The target is a Rap1a immunity protein domain-containing protein from Methylocystis echinoides, possibly just one domain of it: MVTRRRSSLAFALATALILCSGEAFSEDVFNGNRMYNLCTTGKSNPAVKSHATTYVSGVLNTLQLVQSSKSFPKLVCLPDGVTYEQAVDIFCKYLEQNPEQRSKNSAILIVASLARAFPCPN

We start from this 92-residue minibinder: SLEEETDEVDEIMDKIIEKLKKEKEGLKIMKKFAEDADNSAEILDELLDYLKENYPDDPKTQKVVKMIEENDYLFQLVQLKMIGIGILVVYN

This is the structural model for those sequences.
């Protein structure tokens, strides 16, 4: 005698849960999951790539301003010739390689990935 | 002046940071600044409470805690400083 699932009730409950999940939005403002979607979609959509690049550029320009203050530690030291497109490629690769980190704040992940790639001298 | 107060807070906070790196609970709080940066104001309050509780007989630490609590500019400055330090601790 085979143990039988109650497929009708399980199917109805699964459908209801999917619909409820689809209607409940809790947006973390901009985390690595949102940015990873921009990274992947941007491979075939130049407007989405441009959006991701603009966001990353804004974070890095702000960081450059903030880390000019002696009160703030120097986290990222970009060599001459590094472009924002290169920085985005490094960040997107970090997200690809570190899926467990994607729920974190996207600005933190941008800075962390670039601090690893372009650390500041002691 | 505000510049002098900022320099004093920075100097003493740098010494506090080095002590916190060596303490299990202190290091845990420092890591929260990067791992939960969206809540960094609340995490700074947690850090200040930790310093009150664990350094009650250190007059320089208690002075800086009071300066940070009483001055919104210094609070926000240290909040930003600790996010940067947290990133170094967690990711470097």

The site on the target combines a loop, running from Ser71 to Leu75, with helical residues including Val66, Ile108, Val111 and Ala112. The binder lays its fifth helix across this surface, presenting Leu77, Leu80, Lys81, Ile85, Ile87, Leu88 and Tyr91. Its first helix reaches the target's Lys70 and Ser71, and one of its loops meets Asn105 and Ile108.

Every structure and outcome here is computed, and none is measured. We compare each variant with the best design so far, which we call the template.

## Variant 1: position 87

The predicted outcome of Ile87→Gln is a large loss of binding. In the binder's fifth helix, Ile87 nestles among the target's Leu75, Ile108 and Val111. With glutamine, the binder cannot be placed reliably, probably because a polar amide finds no partner among these hydrocarbon side chains. We keep isoleucine.

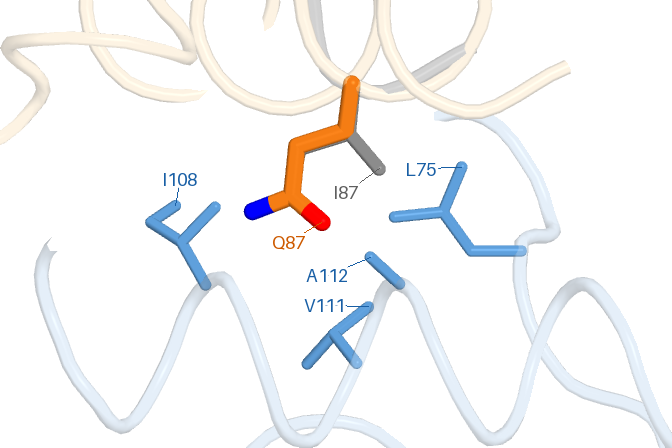
Ile87→Gln laid onto the template's pose near Leu75, Ile108, Val111 and Ala112, with the old side chain gray, the new one orange and target residues blue. Only one of the repeated predictions is pictured each time, with dashes for its possible hydrogen bonds; some don't hold up in repeat predictions, and the text doesn't count them.

## Variant 2: position 7

Asp7→Glu seems to leave predicted affinity about intact. The first-helix aspartate forms a salt bridge with the target's Lys70, while the longer glutamate makes no lasting contact. That bridge apparently contributes little. The template stands.

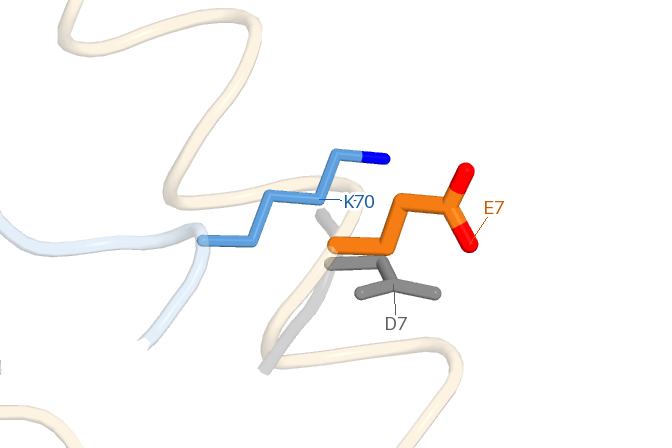
Asp7→Glu beside the target's Lys70.

## Variant 3: position 10

Should Asp10→Glu be adopted, we expect the target to be held more weakly. Asp10, also in the first helix, rests against the target's Ser71 and hydrogen-bonds to it. Glutamate leaves the pose uncertain, perhaps because its extra methylene does not fit such close quarters. Aspartate stays.

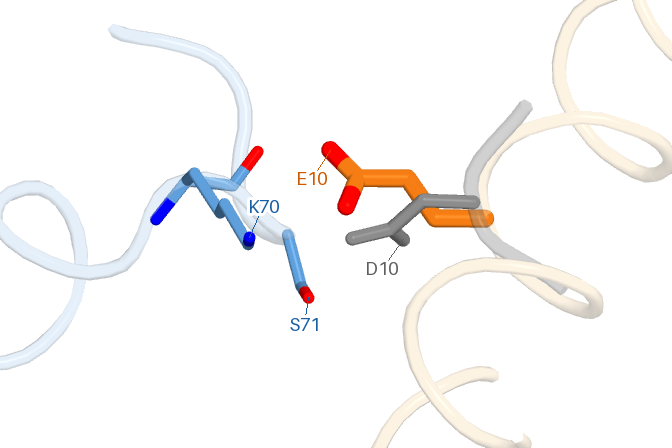
Asp10→Glu near the target's Lys70 and Ser71.

## Variant 4: position 34

With Ala34→Arg, the binder is predicted to bind far less readily. Ala34, in the second helix, just grazes the target's Ile108, and arginine yields no dependable pose. A long, charged side chain may be hard to accommodate beside that nonpolar residue. We drop it.

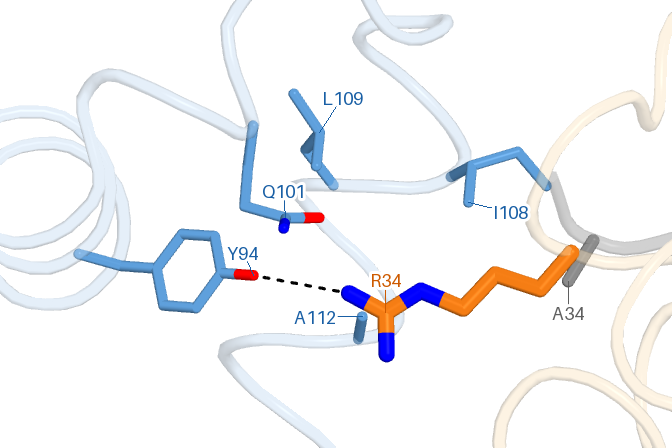
Ala34→Arg among the target's Tyr94, Gln101, Ile108, Leu109 and Ala112.

## Variant 5: position 10

Introducing Asp10→Ser should leave computed binding about the same. The pose shifts, and serine still touches the target's Ser71 but without aspartate's hydrogen bond. Taken with the glutamate result, this suggests that a short side chain matters more here than charge. The template is unchanged.

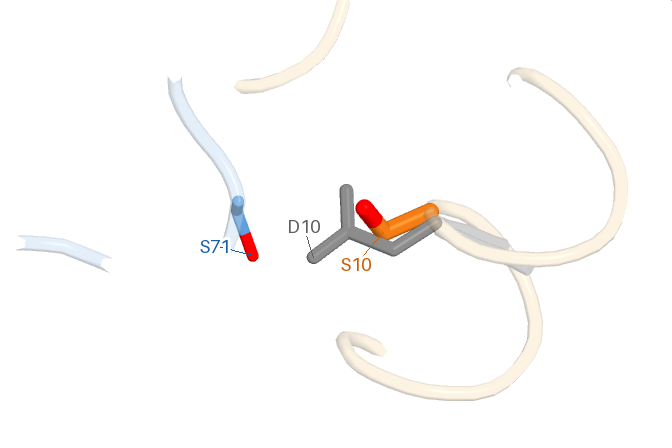
Asp10→Ser at the target's Ser71, with the old binder laid onto the new pose.

## Variant 6: position 83

Introduced into the template, Ile83→Pro produces a large loss in modelled binding. Ile83 only brushes the target's Ile108, yet with proline no trustworthy pose emerges. Proline lacks a backbone amide hydrogen, so it plausibly disrupts the fifth helix, which carries most of the interface. We discard it.

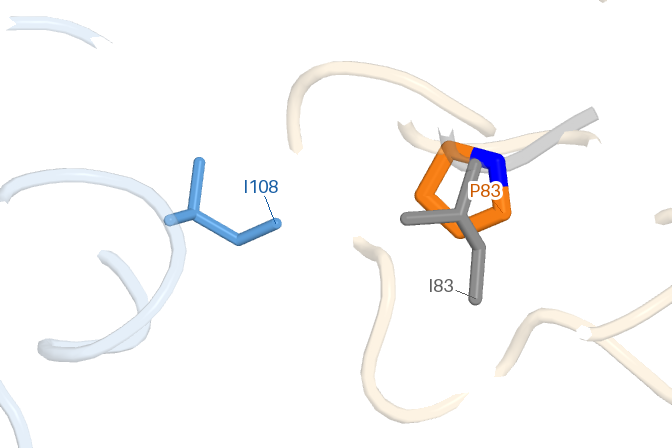
Ile83→Pro near the target's Ile108, with the variant laid onto the template's pose.

## Variant 7: position 34

The predicted outcome of Ala34→Pro is an improvement. Like alanine, proline just skims the target's Ile108, and elsewhere the binder's Leu80 loses touch with Val66. These contacts do not explain the gain, though a compact, rigid residue might shape the second helix favorably. This becomes the template.

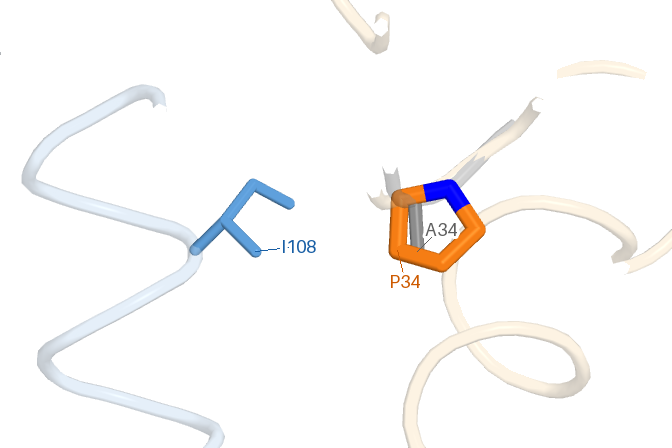
Ala34→Pro beside the target's Ile108.

## Variant 8: position 35

Glu35→Lys seems to diminish predicted affinity. The second-helix glutamate lies at the fringe of the target's Lys104. Lysine makes fuller contact, but it sets one positive charge beside another, and the binder's Tyr91 loses its hydrogen bond to Lys104. Repulsion is a likely cause. Glutamate stays.

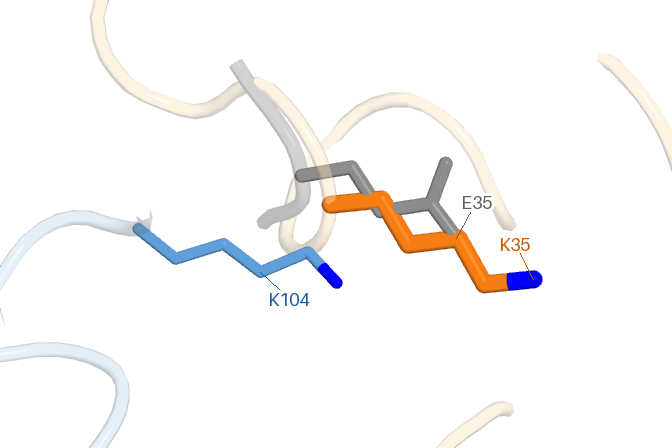
Glu35→Lys next to the target's Lys104.

## Variant 9: positions 77 and 83

Should Leu77→Gln + Ile83→Val be adopted, we expect the target to be held about equally tightly. Gln77 gives up leucine's contact with the target's Ser71, while Val83 keeps a light touch on Ile108. The binder's Leu80 regains Val66, and its Tyr91 loses a hydrogen bond to Gln101. These changes may be minor or may cancel out. Neither mutation is kept.

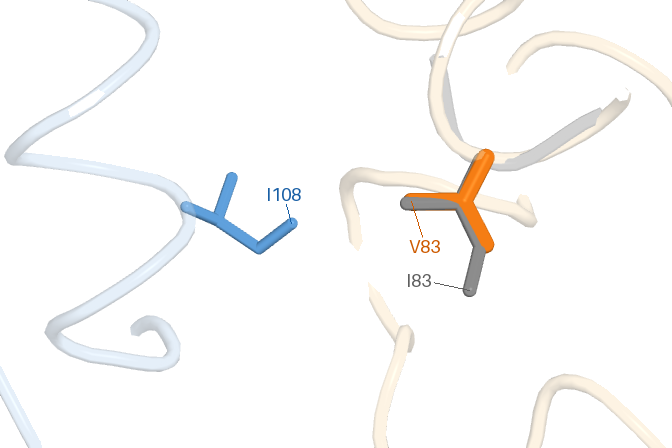
Ile83→Val, one of the two mutations, near the target's Ile108.

## Variant 10: position 88

With Leu88→Val, the binder is predicted to bind less readily. Leucine leans on the target's Leu75 from the fifth helix, and the shorter valine hardly reaches it. The binder's Ile87 also loses contact with Ala112, although Leu80 recovers Val66. Position 88 appears to need length, so leucine remains.

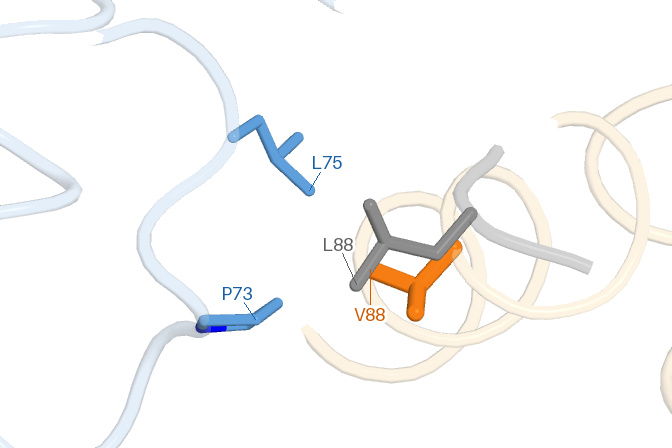
Leu88→Val facing the target's Pro73 and Leu75.

## Variant 11: position 85

Introducing Ile85→Trp should raise computed binding. Both residues lie against the target's Pro73, but tryptophan offers a broad aromatic face, which often pairs well with a proline ring and may explain the gain. The binder's Leu80 also picks up Val66, and its Leu88 picks up Pro73. We carry Trp85 forward.

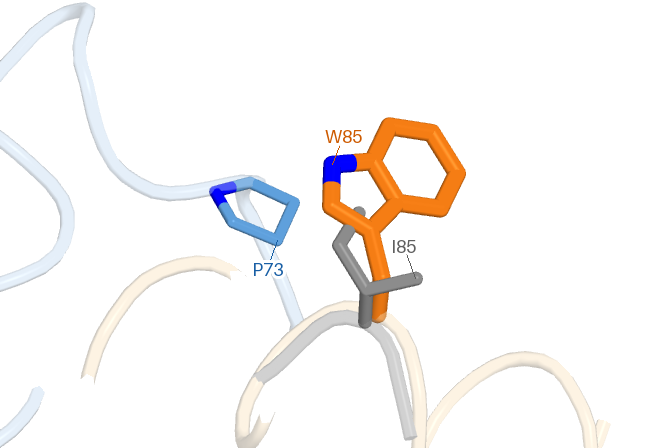
Ile85→Trp against the target's Pro73.

## Variant 12: positions 81 and 92

Introduced into the template, Lys81→Arg + Asn92→Gly produces a large loss in modelled binding. Arginine preserves lysine's hydrogen bond to the backbone of the target's Ser71, and the binder's terminal residue has no stable contact in either form. The contacts offer no explanation, and this pair alone cannot tell us which mutation is responsible. We keep neither.

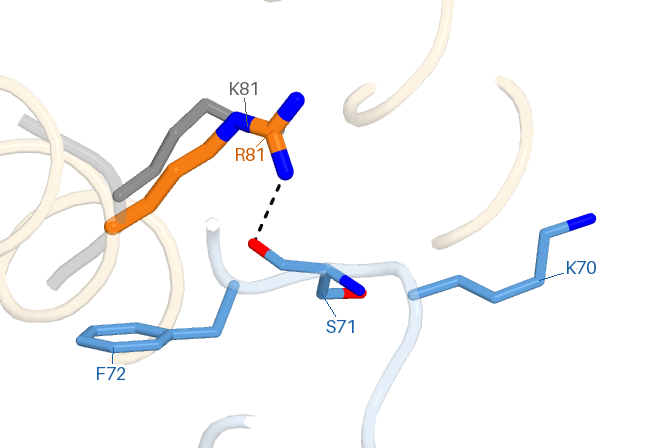
Lys81→Arg, one of the two mutations, near the target's Lys70, Ser71 and Phe72.

## Variant 13: position 81

The predicted outcome of Lys81→Arg on its own is a large loss, so arginine suffices to account for the previous result. The bond to the target's Ser71 backbone again survives, but the binder's Ile87 loses Leu75. Perhaps the bulkier guanidinium group disturbs how the helix seats. Lysine stays.

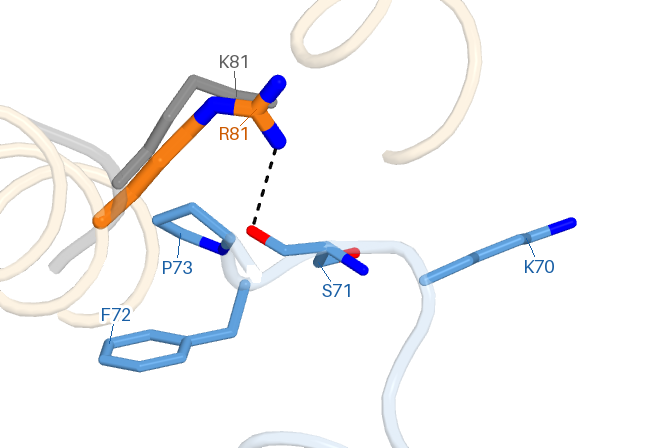
Lys81→Arg alongside the target's Lys70, Ser71, Phe72 and Pro73.

## Variant 14: positions 84 and 88

Gly84→Phe + Leu88→Lys seems to enhance predicted affinity. Glycine scarcely meets the target's Phe72, Pro73 and Leu75, whereas phenylalanine engages all three, along with Leu63 and Val66, apparently filling a hydrophobic hollow. Lys88 keeps leucine's contacts with Pro73 and Leu75 through its long hydrocarbon stem, and adds a hydrogen bond to the Lys74 backbone.

The pose shifts. The binder's Asn92 now bonds to the backbone of the target's Ala115 and touches Pro119, while three binder contacts disappear: Asp7 with Lys70, Leu77 with Ser71, and Leu80 with Val66. We cannot divide the credit between the mutations, and both enter the template.

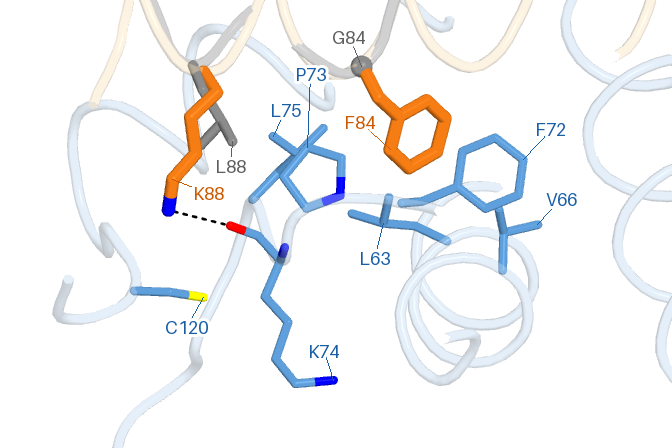
Gly84→Phe + Leu88→Lys among the target's Leu63, Val66, Phe72, Pro73, Lys74, Leu75 and Cys120, with the old binder laid onto the new pose.

## Variant 15: position 77

Should Leu77→Lys be adopted, we expect the target to be held more tightly. In the shifted pose, Leu77 rests on the target's Phe72. Lysine keeps that contact and adds a hydrogen bond to Ser71, so its nonpolar stem and polar tip both seem useful. We adopt it.

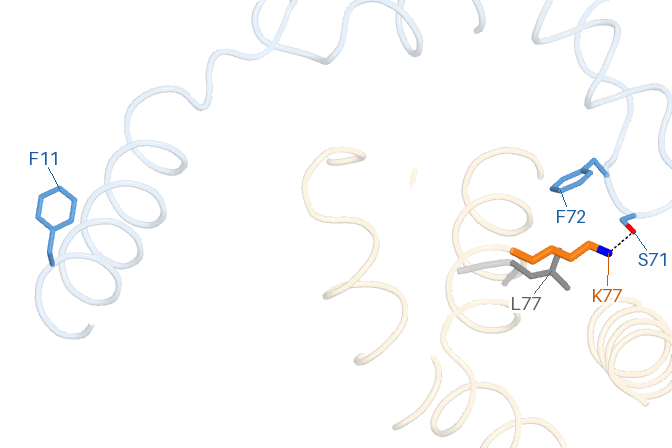
Leu77→Lys near the target's Phe11, Ser71 and Phe72.

## Variant 16: position 81

With Lys81→Tyr, the binder is predicted to bind less readily. Tyrosine retains lysine's contact with the target's Phe72 but forfeits the hydrogen bond to the Ser71 backbone. Since arginine kept that bond and still lost ground, lysine's slim, flexible shape probably matters too. Lys81 remains.

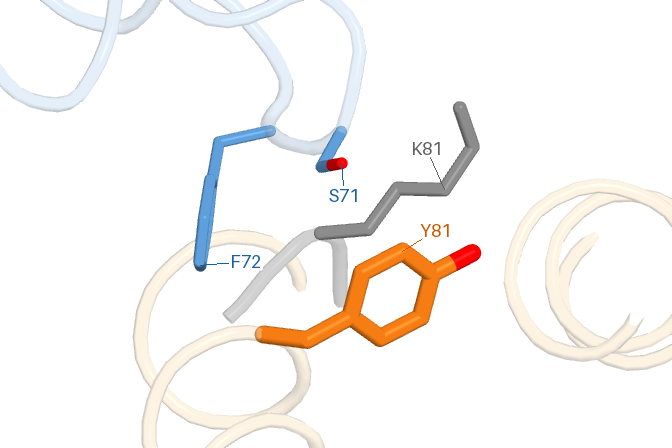
Lys81→Tyr beside the target's Ser71 and Phe72.

## The best design and its lessons

The best design overall is variant 15, carrying Ala34→Pro + Leu77→Lys + Gly84→Phe + Ile85→Trp + Leu88→Lys: SLEEETDEVDEIMDKIIEKLKKEKEGLKIMKKFPEDADNSAEILDELLDYLKENYPDDPKTQKVVKMIEENDYLFQKVQLKMIFWGIKVVYN

It is predicted to bind far better than the starting design, and its interface is modelled with confidence.

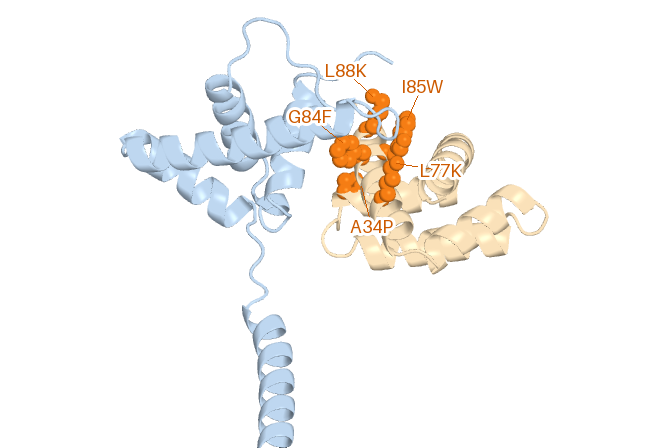
The whole final complex, with the target pale blue, the binder pale orange and the side chains that differ from the start as orange spheres.

So what does this target want? The predictions favor an unbroken fifth helix with a hydrophobic center: the binder's Ile87 against the target's Leu75 and Val111, Trp85 over Pro73, and Phe84 in the hollow lined by Leu63, Val66 and Phe72. Around that center, they favor lysines at binder positions 77, 81 and 88, which lie along the target's loop and hydrogen-bond to Ser71 or the Lys74 backbone. Remember that Phe84 and Lys88 are supported only as a pair.

Elsewhere on the binder, the predictions favor a short side chain at 10, proline at 34, and glutamate at 35, which ends up in a salt bridge with the target's Lys104. They argue against a polar residue like glutamine at 87, proline at 83, a short one like valine at 88, arginine or tyrosine at 81, arginine at 34, lysine at 35 and glutamate at 10.